Nanobody variants against a gammaproteobacterial integrase

The target is an integrase from Gammaproteobacteria, possibly a single domain of it: MKPLLLEIHRITNGYARKGGKDNRAQQQRRMLAFGEFCIAQGAHSLGQVGGKHVIRYYRSEPMAELSDRTREAHYYALKQLWKLAEKQGCPPKPFTAERRQLPKQNR

The starting nanobody, numbered sequentially like the target: QVQLQESGGGLVQAGGSLRLSCAASGRTSDTYAMGWFRQAPGKEREFVAAISFLYEATKYVDSVKGRFTISRDNSKNTVYLEMNSLKPEDTAVYYCGAGRVLWLQLLRPEKYDYWGQGTQVTVSS

Computed backbone of the complex, before any changes:
Amino acid sequence: MKPLLLEIHRITNGYARKGGKDNRAQQQRRMLAFGEFCIAQGAHSLGQVGGKHVIRYYRSEPMAELSDRTREAHYYALKQLWKLAEKQGCPPKPFTAERRQLPKQNR
Amino acid sequence: QVQLQESGGGLVQAGGSLRLSCAASGRTSDTYAMGWFRQAPGKEREFVAAISFLYEATKYVDSVKGRFTISRDNSKNTVYLEMNSLKPEDTAVYYCGAGRVLWLQLLRPEKYDYWGQGTQVTVSS
């Protein structure tokens, strides 16, 4: 397993076990999906991960095509990851579907 | 553990259609994706299609795009592969795989933890 995914597992396993079974475990899976994306962007540790990775994640092929509700669920998982990793601030919020982002294209 | 049962294979003429099913039992919260792979005699197992449960999104190999559709039952226990406009080169044993497979791993058979026994699809000209 890549070091970044191991790091995410280590800091989040306690959290994932303590909550409602499906909710916190699903959040951990979304944190790991984000970690996979960050590895593809060249990150090796959570210290190398920042807001630019989050913005790129929301715009990546699968994430950009998700419903607003599902994309927001990833945001809340990343908020929790920031907290557990003791990162400063919060991750950027996702854009909503193109209706909020219409000023640049006919969508 | 997870047990996978494929069904729906058979013999069909070129241009025909088949629908494969993969029923999962013993399901765990650790199944992130399910996918279809195929293996013709003397060849390696190749990726056909997959659905990620993390993203509710699909991937296909180029040779089946527009002809094959992967979908998931609302019960979330069964995945289907609808195969249309079948060609003789689609002839293979089709395997269903499942596991803790992330989006960038979907095409990689070694990342899937569980496999069915396979179902034969034969397309005659």

All structures and binding outcomes here are computer predictions rather than measurements.

Trp103→Phe, in the binder's CDR3, is computed to be unfavorable. The tryptophan lies against target Pro62 and makes a backbone hydrogen bond to target Glu36, whereas the variant cannot be placed reliably. The smaller ring may cover too little of that surface.

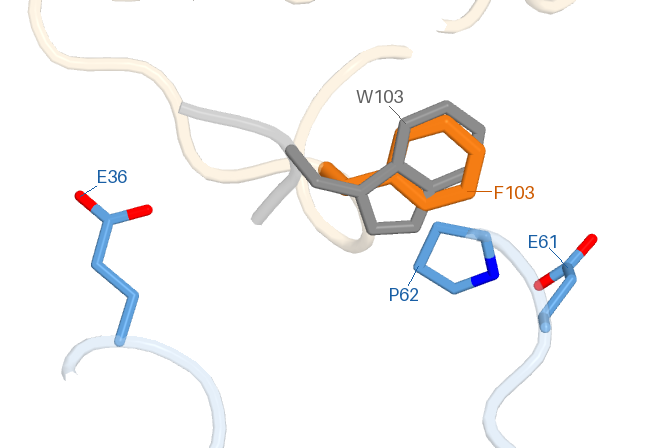
Trp103→Phe near target Glu36, Glu61 and Pro62, with the old side chain in gray, the new one in orange and target residues in blue. Only one of the repeated predictions is pictured each time, with dashes for its possible hydrogen bonds; a bond that most other predictions lack is treated as absent in the text.

With Tyr55→Asp in CDR2, predicted affinity falls sharply. The tyrosine nestles among target Ala33, Tyr57, Pro62, Met63, Leu66 and His74, and the variant has no dependable binding position. A short, charged side chain is probably a poor match for this largely nonpolar pocket.

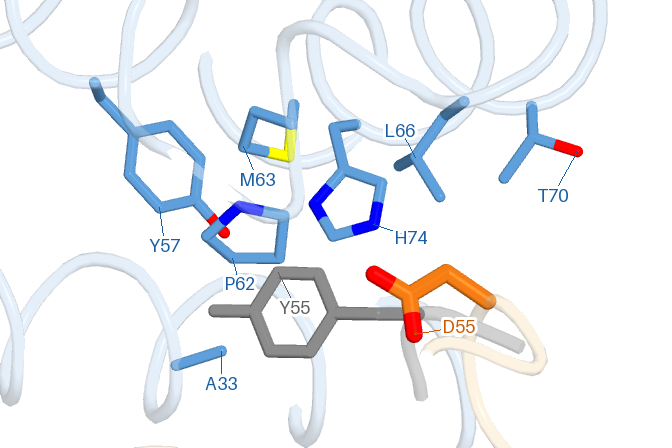
Tyr55→Asp overlaid on the earlier pose, among target Ala33, Tyr57, Pro62, Met63, Leu66 and His74.

Computed binding goes far down with Ser29→Asp + Tyr32→Arg + Trp103→Tyr. In CDR1, the serine's backbone hydrogen-bonds to target Arg29 and the tyrosine rests against the same residue, while Trp103 covers target Pro62. The variant's placement is uncertain, and no single mutation can be blamed.

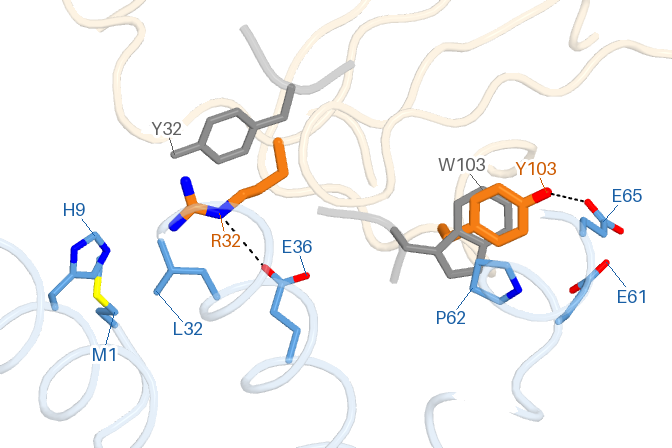
Trp103→Tyr and Tyr32→Arg, with target Met1, His9, Leu32, Glu36, Glu61 and Pro62.

Ser29→Phe makes the modelled interaction much weaker. The serine's hydrogen bond to target Arg29 uses the backbone, so it could in principle survive, yet no credible complex emerges. A bulky ring may disturb the shape of CDR1.

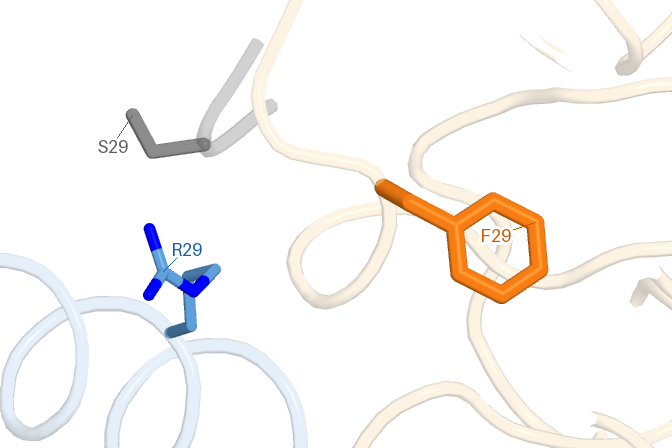
Ser29→Phe overlaid on the earlier pose, beside target Arg29.

Leu102→Phe, in CDR3, is computed to be favorable and becomes the running best. The leucine lies against target Glu36, and the phenylalanine keeps that contact while also reaching target Leu5. Binder Trp103 and Leu104 lose their backbone hydrogen bonds to Glu36, so the added nonpolar contact seems to outweigh them.

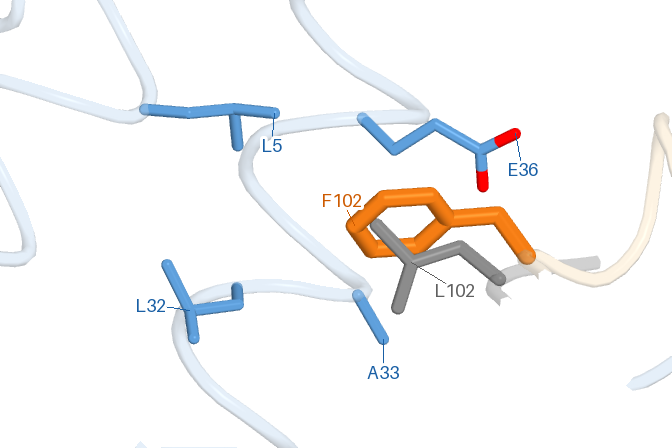
Leu102→Phe with target Leu5, Leu32, Ala33 and Glu36.

Predicted affinity is far lower for Tyr32→Phe + Leu54→Phe + Leu104→Ile. In the running best, binder Tyr32 only grazes target His9 and Leu32, and Leu104 skims target Glu36 and Ala40. Leu54, in CDR2, sits more firmly against target Arg29 and Ala33. The variant cannot be positioned with confidence, and the mutations' separate effects are unclear from this result.

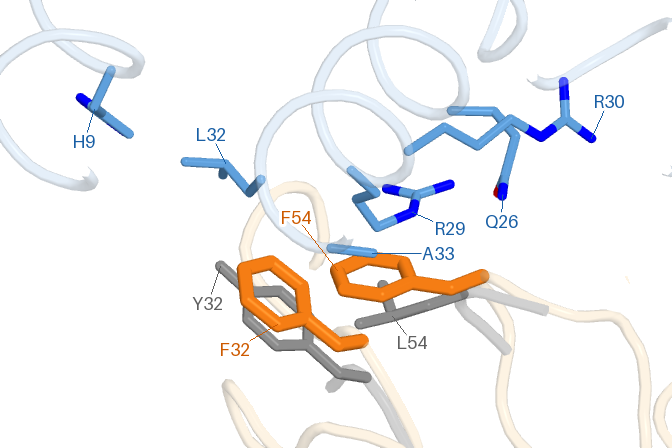
Leu54→Phe and Tyr32→Phe, with target His9, Gln26, Arg29, Arg30, Leu32 and Ala33.

Leu54→Phe alone is computed to be strongly unfavorable, so it could account for the previous result. The ring keeps the contacts with target Arg29 and Ala33 and adds target Leu32, which does not explain the drop. It may be too bulky to let the loop settle against this helix.

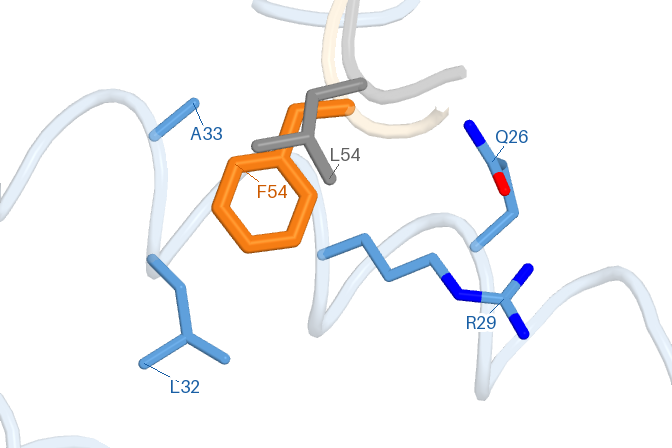
Leu54→Phe with target Gln26, Arg29, Leu32 and Ala33.

With Thr31→Ile + Arg100→Lys + Leu104→Glu, predicted affinity rises, and all three mutations enter the running best. Binder Thr31 in CDR1 and Arg100 in CDR3 have no lasting contact with the target, while their replacements brush target Arg29 and Met1, respectively. Position 104 trades light contact with target Glu36 and Ala40 for light contact with Glu61. Such faint contacts neither explain the gain nor single out a mutation.

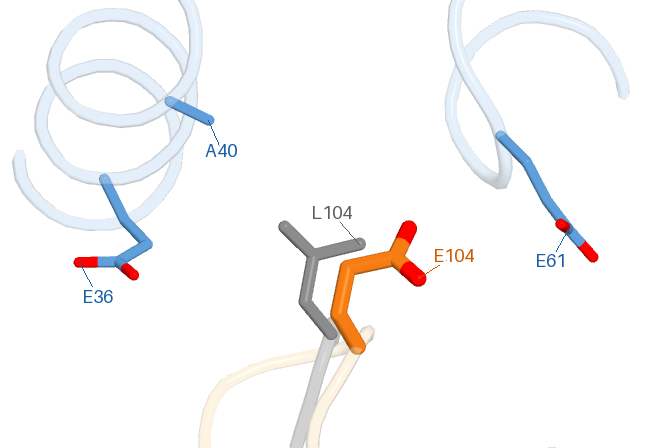
Leu104→Glu with target Glu36, Ala40 and Glu61.

The modelled interaction gets weaker with Phe53→Asn in CDR2. Both residues make a backbone hydrogen bond to target Gln26. The variant also loses the close approach of binder framework Arg72 to target Arg29, which should, if anything, ease repulsion. The contacts leave the result unexplained, though the ring may help support the loop.

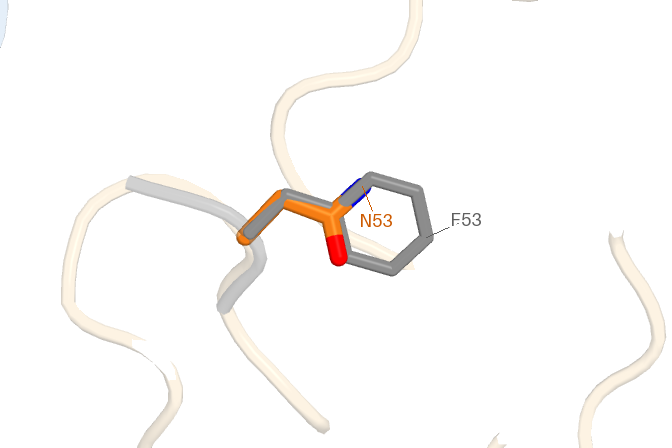
Phe53→Asn, with no target residue close enough to be drawn.

Asp30→Ser, in CDR1, makes computed binding go down. Neither side chain touches the target consistently, so any cause is presumably indirect, such as a change in loop shape or the loss of negative charge facing an arginine-rich helix.

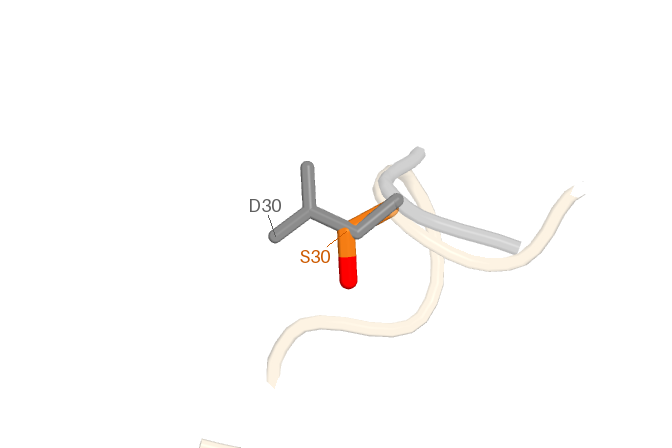
Asp30→Ser, with no target residue within drawing range.

For Leu54→Asp + Tyr55→Trp + Trp103→Met, predicted affinity is much lower. The binder's leucine contacts target Arg29 and Ala33, its tyrosine fills the pocket around target Tyr57 and Met63, and its tryptophan covers target Glu61 and Pro62. With all three replaced, no reliable arrangement is found, and their shares of the loss cannot be separated.

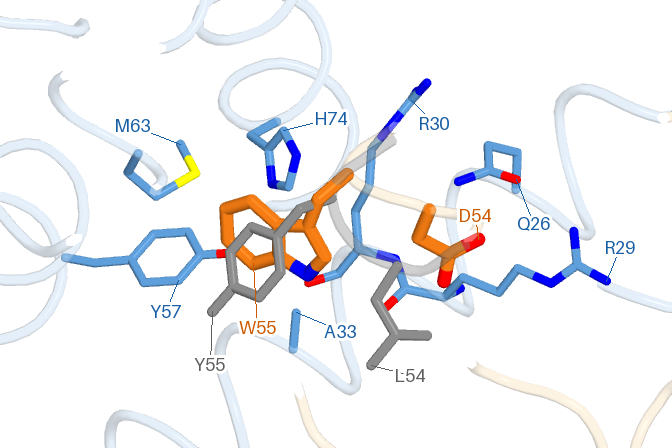
Tyr55→Trp and Leu54→Asp overlaid on the earlier pose, with target Gln26, Arg29, Arg30, Ala33, Tyr57, Met63 and His74.

Glu104→Arg leaves computed binding about the same, and the running best keeps its glutamate. A glancing contact with target Glu61 gives way to a salt bridge with target Glu36. Exposed salt bridges often gain little over contact with water, which may be why either charge serves here.

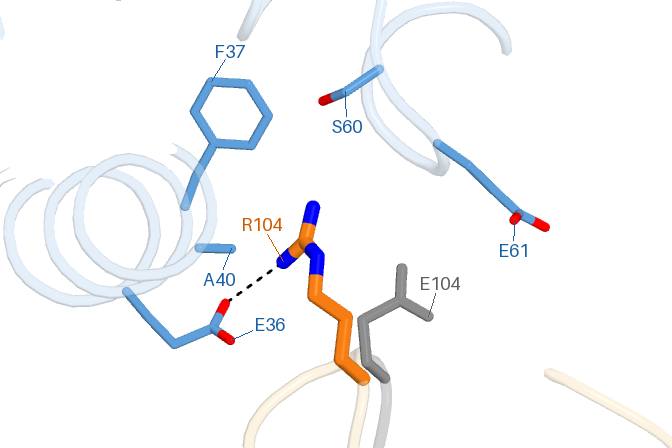
Glu104→Arg with target Glu36, Phe37, Ala40, Ser60 and Glu61.

The modelled interaction gets stronger with Leu54→Pro, which joins the running best. Proline keeps the contacts with target Arg29 and Ala33, adds one with target Arg30, and forms backbone hydrogen bonds to target Arg30 and His74. CDR1 also closes in on target Arg29, through backbone hydrogen bonds from binder Thr28 and Ile31 and packing by binder Tyr32. A compact, rigid residue plausibly lets both loops sit closer to the helix.

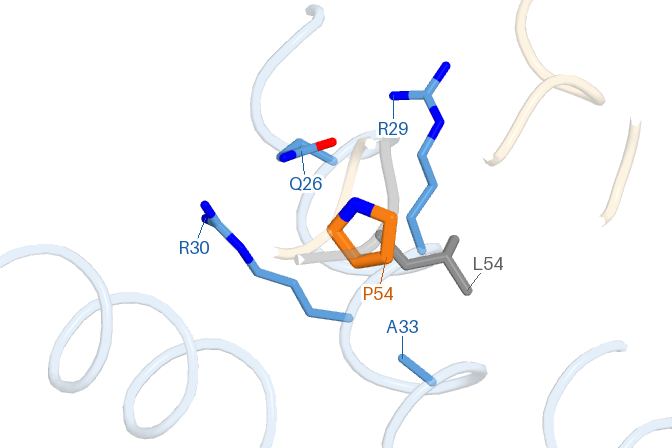
Leu54→Pro with target Gln26, Arg29, Arg30 and Ala33.

Ser29→Phe, now made in this running best, is computed to be strongly unfavorable. The serine has only marginal contact with target Arg29 here, yet the variant again lacks a trustworthy placement. This suggests a problem with the ring's bulk more than the loss of a serine contact.

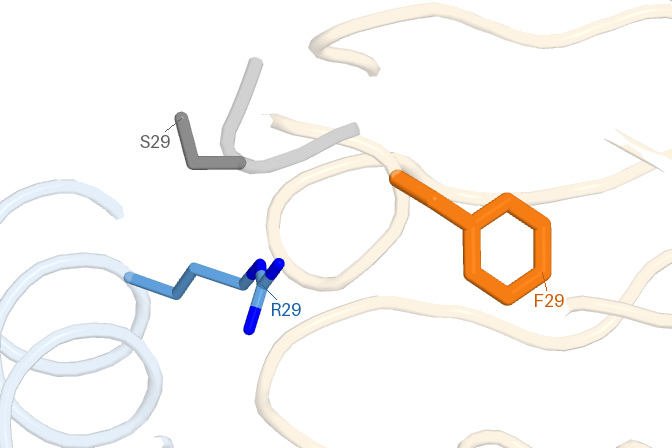
Ser29→Phe laid onto the earlier design's pose, next to target Arg29.

With Pro54→Glu, predicted affinity falls steeply. Glutamate retains proline's packing against target Arg29, Arg30 and Ala33, as well as its backbone hydrogen bonds. However, binder Thr28 and Ile31 lose their hydrogen bonds to target Arg29, and Phe53 no longer rests on it. Proline's value therefore seems to lie in organizing its neighbors, which a negative charge near the arginines does not replace.

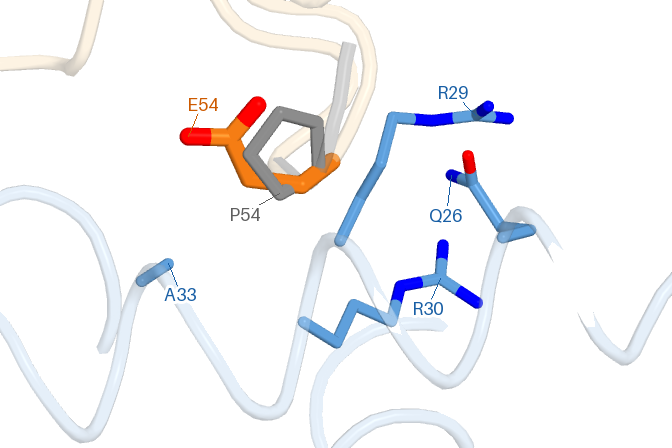
Pro54→Glu with target Gln26, Arg29, Arg30 and Ala33.

Predicted affinity is essentially unchanged by Tyr55→Phe, and the tyrosine stays. Phenylalanine touches the same pocket residues and gives up only the hydrogen bond to target Tyr57. The ring appears to do the work, with the hydroxyl adding little.

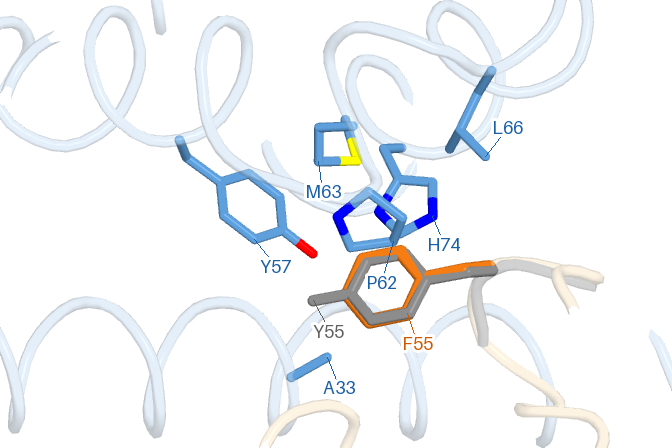
Tyr55→Phe among target Ala33, Tyr57, Pro62, Met63, Leu66 and His74.

Computed binding goes down with Phe102→His. The phenylalanine now lies against target Leu5, Leu32, Ala33 and Glu36. Histidine keeps only Glu36, to which it hydrogen-bonds, and binder Tyr55 loses its hydrogen bond to target Tyr57. As with leucine at this position, covering less of the nonpolar patch appears costly.

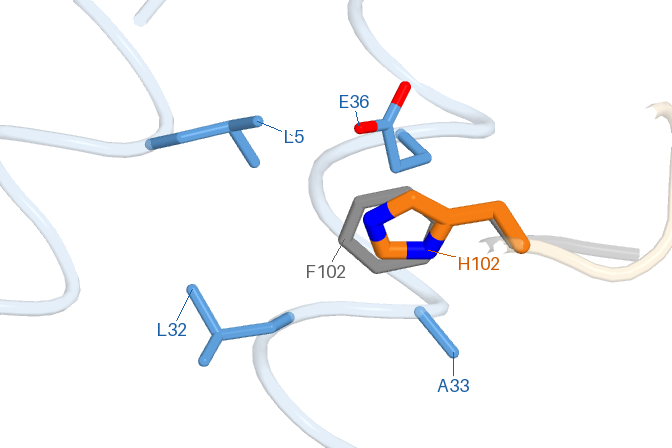
Phe102→His with target Leu5, Leu32, Ala33 and Glu36.

Tyr32→Leu is computed to be roughly neutral and is not carried forward. The binder's tyrosine touches target Arg29 and Leu32, while the leucine touches only Arg29. The contact with target Leu32 seems dispensable.

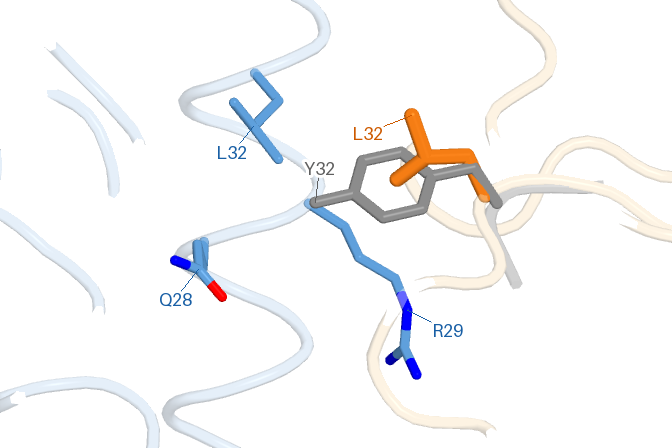
Tyr32→Leu with target Gln28, Arg29 and Leu32.

The best design overall carries Thr31→Ile + Leu54→Pro + Arg100→Lys + Leu102→Phe + Leu104→Glu. Its interface is modelled with confidence, and its predicted affinity is far higher than that of the starting nanobody.

Its sequence is: QVQLQESGGGLVQAGGSLRLSCAASGRTSDIYAMGWFRQAPGKEREFVAAISFPYEATKYVDSVKGRFTISRDNSKNTVYLEMNSLKPEDTAVYYCGAGKVFWEQLLRPEKYDYWGQGTQVTVSS

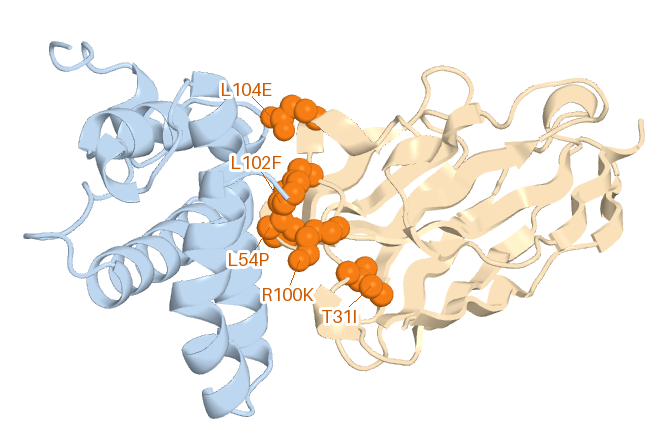
The final complex, with the target in pale blue, the binder in pale orange and side chains that differ from the start as orange spheres.

The predictions favor a binder that fits closely along the target helix bearing Arg29, Arg30, Ala33 and Glu36, with aromatic rings on the neighboring nonpolar surfaces. Binder position 55 suits tyrosine or phenylalanine, in the pocket lined by target Tyr57, Pro62, Met63, Leu66 and His74. Position 102 does best with phenylalanine over target Leu5 and Leu32, and position 103 with tryptophan over target Glu61 and Pro62. At position 54, compact proline is preferred, and it comes with CDR1 backbone hydrogen bonds to target Arg29. Binder Phe53 and Asp30 are worth keeping, for less clear reasons. Binder Glu56 forms a salt bridge with target Arg30 in the final model, but its contribution is untested.

There is latitude at binder position 32, which accepts leucine, and at 104, which accepts either charge. The predictions argue against phenylalanine at binder positions 29 and 54, glutamate at 54, aspartate at 55, histidine at 102 and phenylalanine at 103. At this site, an added salt bridge or side-chain hydrogen bond appears to count for less than nonpolar packing and a well-seated backbone.